# Nanobody replacements against a RusA family endonuclease

The target is a RusA family crossover junction endodeoxyribonuclease from Cereibacter sphaeroides.

Target sequence: MERPMQTISFTIPGKPFAWRRARSHGKIRFKDKATEAHEATLQAIALQHFPVPLEGPVKLTVRAVFKIPVSWSKKKAAALFGRPHTQKPDLSNLIKHVEDGLNRIAWVDDGQIAKYGESEKVWGDKDEMIVWVEPQS

Its site combines a helical face with neighboring loops.

Starting nanobody: QVQLVESGGGLVQAGGSLRLSCAASGSISSINQMGWYRQAPGKQRELVATIISGGITAYADSVKGRFTISRDNAKNTVYLQMNSLKPEDTAVYYCRHVNLLTGSVDNYWGQGTQVTVSS

Co-folded model of the target and the binder:
Amino acid sequence: MERPMQTISFTIPGKPFAWRRARSHGKIRFKDKATEAHEATLQAIALQHFPVPLEGPVKLTVRAVFKIPVSWSKKKAAALFGRPHTQKPDLSNLIKHVEDGLNRIAWVDDGQIAKYGESEKVWGDKDEMIVWVEPQS
Amino acid sequence: QVQLVESGGGLVQAGGSLRLSCAASGSISSINQMGWYRQAPGKQRELVATIISGGITAYADSVKGRFTISRDNAKNTVYLQMNSLKPEDTAVYYCRHVNLLTGSVDNYWGQGTQVTVSS
């Protein structure tokens, strides 16, 4: 009897990066260098966790952690720790960056994302994004 | 169908080097990933190194800095340069290709080539 596939999770270190619209020059569309670099980092990490792209529907969950600036007061930092981050970038664009980077690595096509899990953007003690991909039966 | 032919395995002393090659033929236009896995006796097959069509690579922690994956697109060949070999690297090394089709994944394996590192 084949076991159900388990949730695959991994961490992207560094400041959470958000999707940006591609720029155009004539008929050619291209990404800015920052987007290319962050996608390359995401993809290199993902290749270690997805030996084969998943087939079938998946649930995607993203947690973005923004480091509380060390220059802020201890009182302000304590009040914010673990609380919702309500500044730019938008959570939807953070998720889209992850979707674009995982396309053709974690799954064959973005259409396989049939569900989003409880995703959030919070203040914390270090910059990171945590990603969960769960096969759905 | 894709056929994979591995070469370059053998016996080598610790500290030595080997270069593995894997040539792909057949229906190769949709190759997305190329890579190397290994399996020691009694152990599960594990990733060693992989490269995608855009050139992004990933390595197992145990081989970083010692092994280098590369590809020659003109020859449809992937290479694994293995330096500073250790007895722990002894395994059967398998070439692997992932082809993407609309809505599906085709996963191809080579027959394996033995690498033995003596102390």

Numbering is sequential along each chain. The target's helix contributes A40, Q43, A44, L47 and Q48, while its loops supply F50 to P53, E55, R104, I105 and V108. Every complex here is a model, and every binding outcome is a prediction drawn from it, not a measurement. Each step modifies the baseline, the best design so far, and replacement positions always refer to the binder.

## Step 1: I to T at position 52, V to A at position 105

The calculation strongly disfavors this pair. In the baseline, CDR2's I52 rests against target L47, and CDR3's V105 against target V52, P53 and E55. Both replacements remove nonpolar surface, and the variant has no reliable pose.

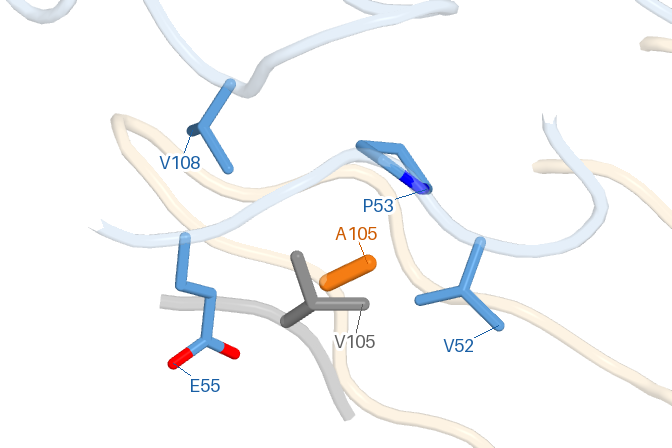
V to A at position 105, overlaid on the baseline pose near target V52, P53, E55 and V108, with old side chains gray, new orange and target blue. In every panel, a dashed line is a polar contact in that particular model; the text goes by what most predictions agree on, which may be fewer bonds.

## Step 2: L to Y at position 100, G to S at position 103

These CDR3 replacements are strongly disfavored. Binder L100 originally packs against target R104, while G103 grazes target V108. Larger residues may crowd this edge, but the uncertain pose leaves the cause open.

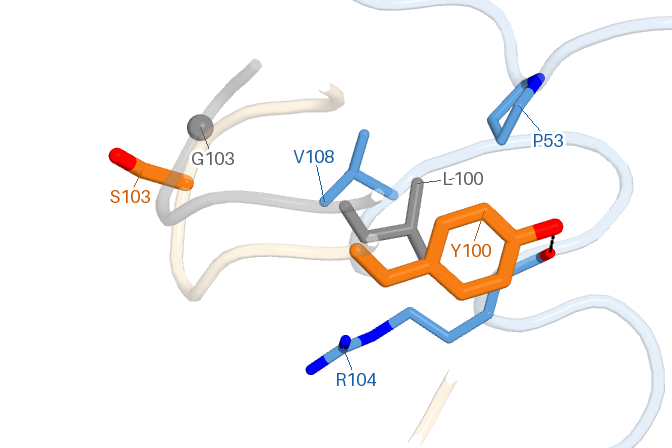
L to Y at position 100 and G to S at position 103, with target P53, R104 and V108.

## Step 3: I to T at position 52, N to S at position 107

The result is heavily disfavored. Binder I52 leans on target L47, whereas N107 in CDR3 only brushes target V52. No dependable complex emerges with the two shorter side chains.

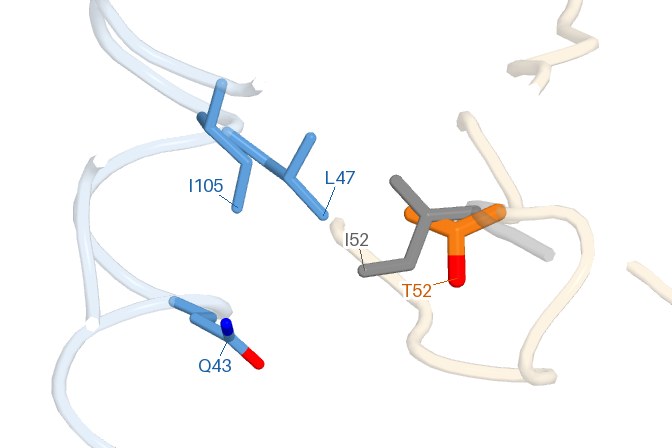
I to T at position 52, overlaid on the baseline pose near target Q43, L47 and I105.

## Step 4: Q to H at position 33, N to S at position 107

The calculation weighs heavily against this combination. CDR1's Q33 lies loosely beside target L47, F50, P51, P53 and R104. A rigid histidine ring may fit poorly there, though the pose is unresolved and position 107 also changes.

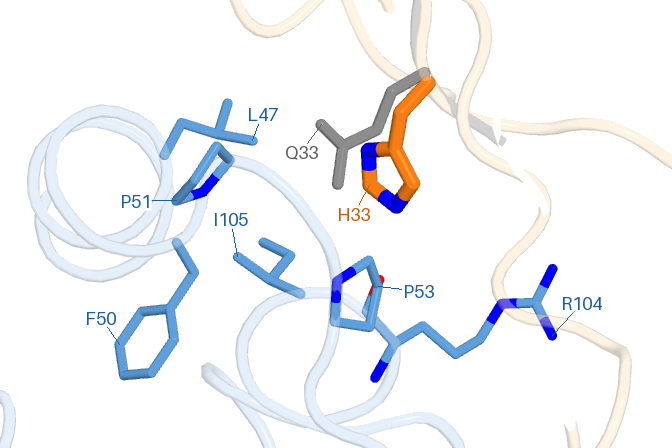
Q to H at position 33, overlaid on the baseline pose near target L47, F50, P51, P53, R104 and I105.

## Step 5: I to T at position 52, S to T at position 53

This CDR2 pair is strongly disfavored, with no trustworthy pose. Binder S53 has no lasting target contact, so suspicion falls on the change beside target L47.

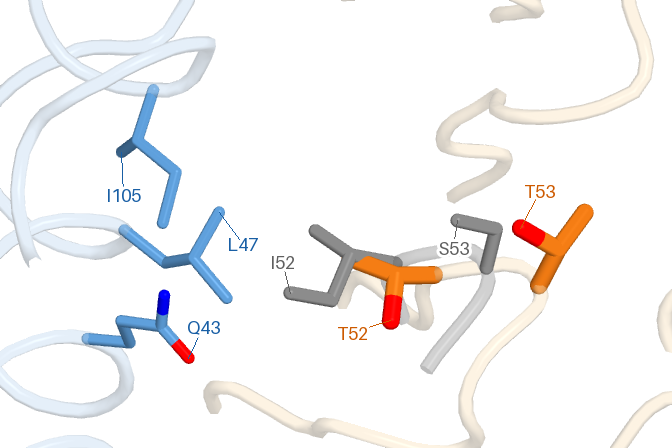
Threonines at positions 52 and 53, overlaid on the baseline pose near target Q43, L47 and I105.

## Step 6: I to T at position 52

Alone, the replacement is strongly disfavored and the pose remains uncertain. This could account for steps 1, 3 and 5. The starting design apparently depends on isoleucine's contact with target L47, which smaller, polar threonine may not sustain.

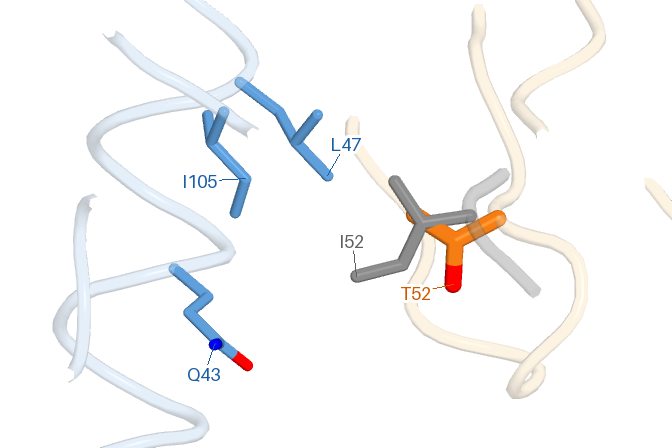
I to T at position 52, overlaid on the baseline pose near target Q43, L47 and I105.

## Step 7: Q to R at position 33, D to E at position 106

The calculation strongly favors this pair, which enters the baseline. Where glutamine merely skims the surface, R33 packs against target L47 and P53 and hydrogen-bonds to the backbone of target F50, P51, R104 and I105. Arginine suits this spot, with a long stem and a tip that donates to several carbonyls. Binder R96 loses its bond to target P51.

CDR3 position 106 has no steady contact before or after, so arginine is the likelier contributor, though it is not tested alone.

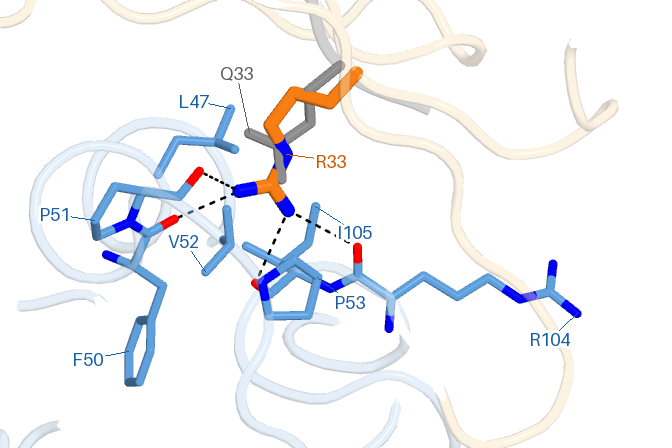
Q to R at position 33, with target L47, F50, P51, V52, P53, R104 and I105.

## Step 8: G to S at position 54

Serine is favored and carried forward. Neither residue holds a target contact, so contacts do not explain the gain. Serine might restrict the flexibility of CDR2.

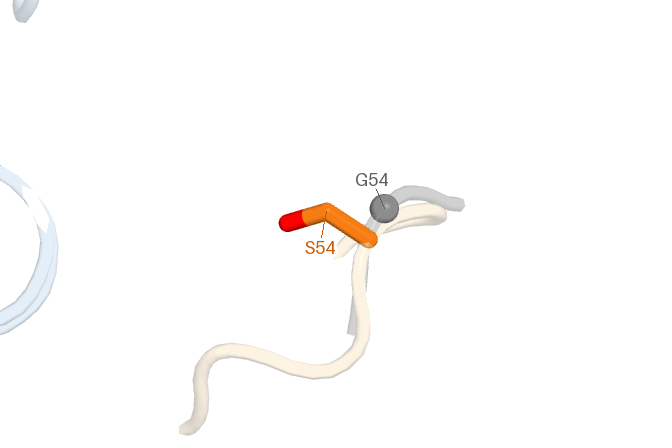
G to S at position 54, with no target residue close enough to draw.

## Step 9: N to Q at position 99, V to A at position 105

The calculation is essentially indifferent, and the baseline stands. Binder A105 gives up valine's packing against target V52, P53 and E55 but keeps the backbone hydrogen bond to E55. CDR3 position 99 stays out of contact. Binder L100 leaves target P53, while new packing by binder R96 on target P51 and binder N107 on target V52 may compensate.

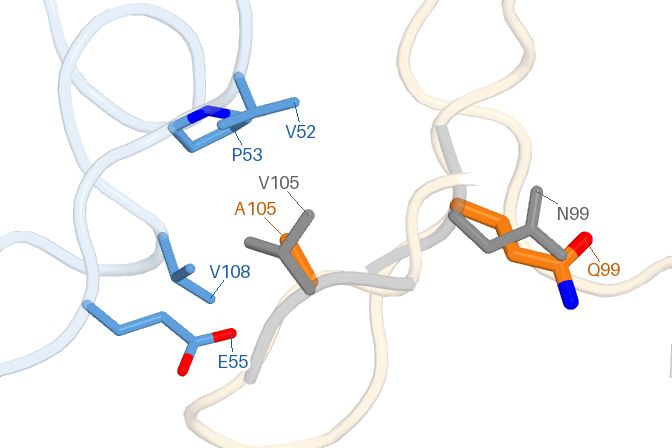
V to A at position 105 and N to Q at position 99, with target V52, P53, E55 and V108.

## Step 10: R to I at position 33, I to R at position 52, I to L at position 56, L to I at position 101

This set is disfavored. The pose shifts, and I33 packs against target V52 and P53 without arginine's hydrogen bonds. Binder R52 recovers those to target F50 and R104, apparently an incomplete substitute.

In CDR2, position 56 trades target A40, Q43 and A44 for L47, while binder T50 and Y59 lose their helix contacts. Position 101 still only grazes target V108. No single replacement can be blamed.

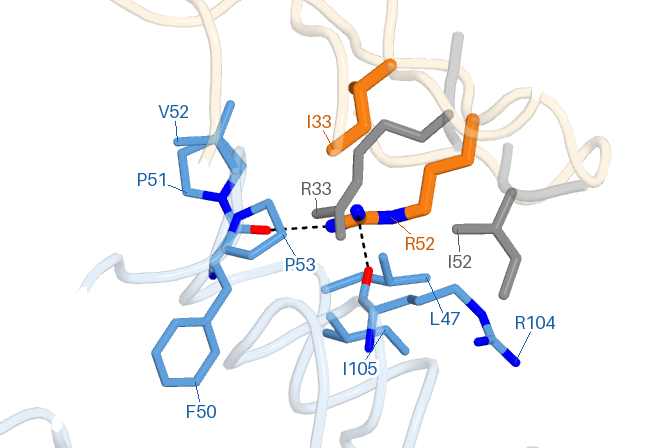
R to I at position 33 and I to R at position 52, with target L47, F50, P51, V52, P53, R104 and I105.

## Step 11: S to D at position 104

Aspartate is disfavored by the calculation. CDR3's serine lightly touches target E55 and V108, whereas D104 puts a negative charge near E55. Repulsion probably explains why neighboring binder V105 loses its backbone bond to E55 and its packing on target P53.

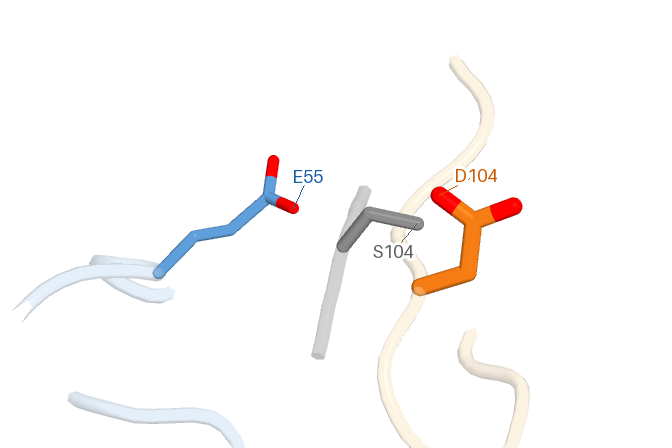
S to D at position 104, with target E55.

## Step 12: L to I at position 101

This replacement is about neutral and is not kept. Either nonpolar side chain makes only glancing contact with target V108, so CDR3's branching here seems unimportant.

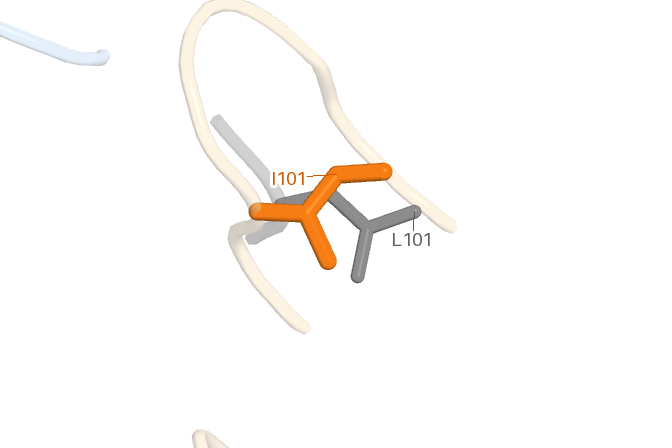
L to I at position 101, with no target residue close enough to draw.

## Step 13: T to W at position 50

The calculation strongly disfavors tryptophan. It keeps threonine's contact with target L47 and adds P51. Binder R33 gains packing on target I105, but binder V98 loses target V52. These contacts hardly explain so large a drop, though the bulky ring may strain the fit beside CDR2.

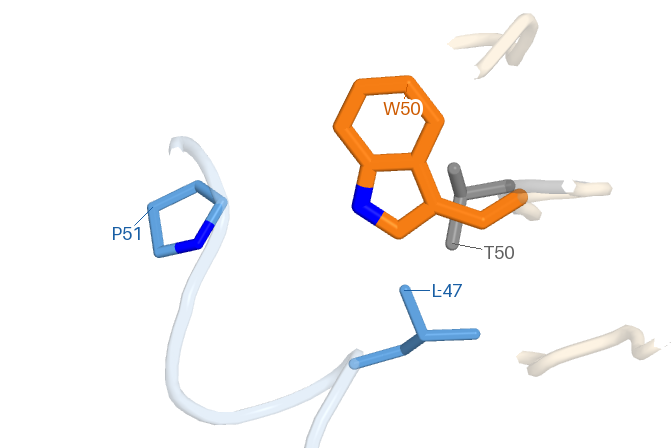
T to W at position 50, with target L47 and P51.

## Step 14: R to V at position 33

Valine is heavily disfavored. Its side chain cannot donate arginine's hydrogen bonds to the target loops, and the nanobody adopts a different pose, with V33 against target A44 and L47.

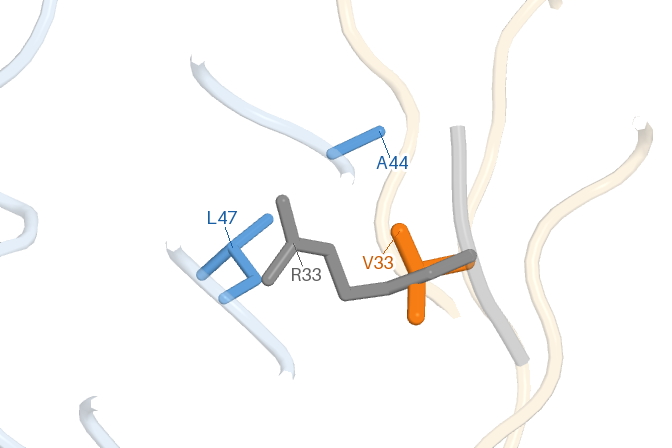
R to V at position 33, with the baseline binder overlaid on the new pose near target A44 and L47.

## Step 15: R to H at position 33, I to T at position 52, S to G at position 54, N to S at position 107

The calculation comes down strongly against this set, and no credible pose forms. It removes the binder's loop-binding arginine and the isoleucine touching target L47 and I105, and reverses step 8. Position 107 has little contact to lose. The individual effects cannot be separated.

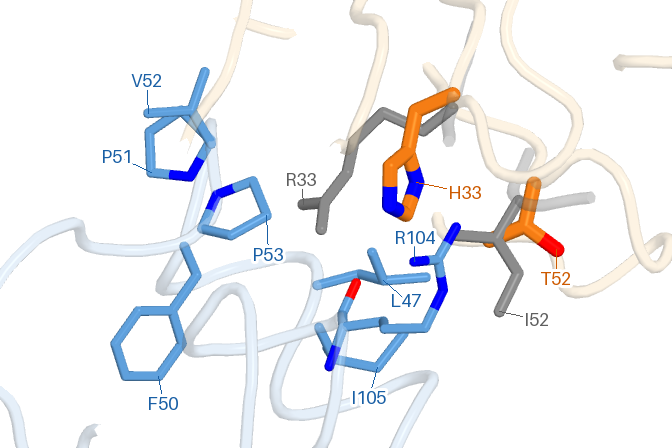
R to H at position 33 and I to T at position 52, overlaid on the baseline pose near target L47, F50, P51, V52, P53, R104 and I105.

## Step 16: R to S at position 33

Serine is strongly disfavored, leaving the pose undetermined. It can hydrogen-bond, but is probably too short to bridge the backbone of target F50, R104 and I105.

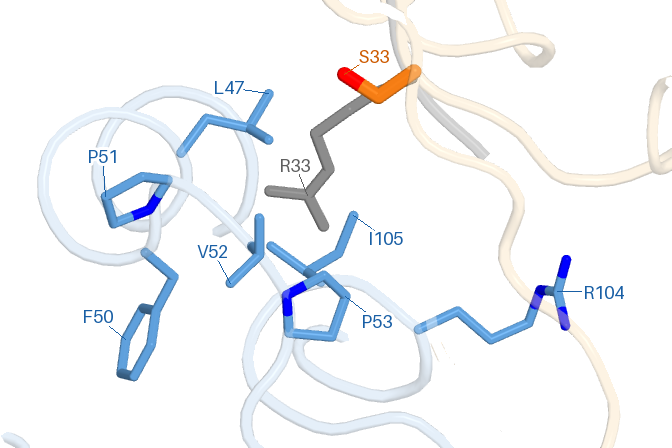
R to S at position 33, overlaid on the baseline pose near target L47, F50, P51, V52, P53, R104 and I105.

## Step 17: R to Y at position 33

Tyrosine is also strongly disfavored, with no settled pose. Size alone seems insufficient, since a rigid ring with one hydroxyl cannot reproduce arginine's several bonds to the target backbone.

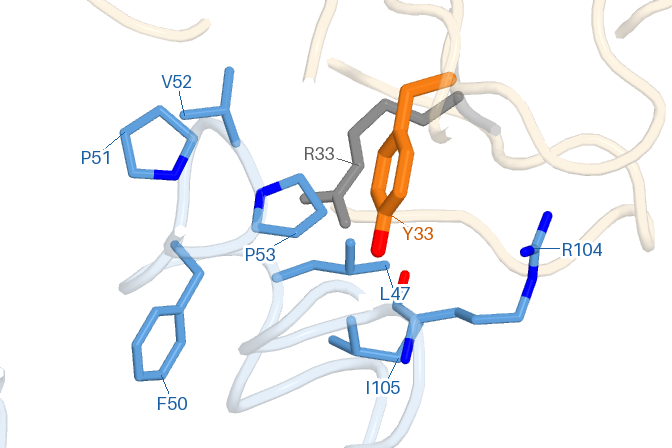
R to Y at position 33, overlaid on the baseline pose near target L47, F50, P51, V52, P53, R104 and I105.

## Step 18: I to N at position 52, N to Q at position 99, V to A at position 105, N to S at position 107

The calculation favors this combination, which becomes the baseline. Binder N52 keeps target L47 but releases I105, and binder A105 retains only its backbone bond to target E55. Q99 remains out of contact, and S107 still brushes target V52.

Elsewhere, binder S30 gains a hydrogen bond to target R104, and binder I56 gains packing on L47. Binder A58, Y59 and L100 lose contacts with target L47, Q48 and P53, respectively. Step 9's neutral result points toward positions 52 and 107, but neither is isolated. Polarity at 52 is evidently tolerable in this setting, perhaps because R33 anchors the pose.

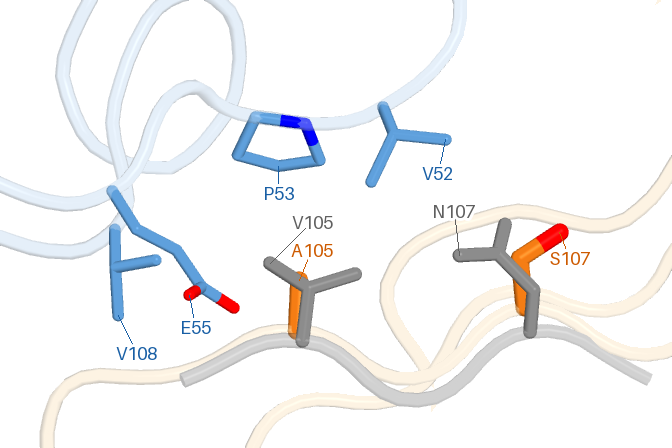
V to A at position 105 and N to S at position 107, with target V52, P53, E55 and V108.

## The resulting design

The best design overall combines steps 7, 8 and 18. It is strongly favored over the start, and its predicted interface is confident.

Final nanobody: QVQLVESGGGLVQAGGSLRLSCAASGSISSINRMGWYRQAPGKQRELVATINSSGITAYADSVKGRFTISRDNAKNTVYLQMNSLKPEDTAVYYCRHVQLLTGSAESYWGQGTQVTVSS

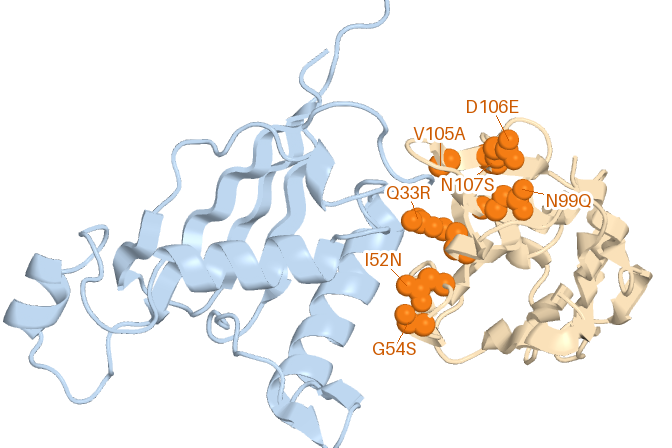
The whole final complex, with target pale blue, binder pale orange and side chains that differ from the start as orange spheres.

## What this target wants

The predictions favor arginine at binder position 33, packing against target L47 and P53 while bonding to the backbone of target F50, P51 and I105. Polar binder residues S30 and N32 add hydrogen bonds to target R104.

On the helix, the favored design surrounds target L47 with compact T50 and N52 and nonpolar I56, which also covers target A40, Q43 and A44. In CDR3, nonpolar V98 meets target V52, and L100 meets target R104 and V108. Binder position 105 supplies a backbone bond to target E55, for which alanine suffices.

The predictions argue against valine, serine or tyrosine at binder position 33, tryptophan at 50, threonine at 52 (at least in the starting design), and a negative charge at 104 beside target E55.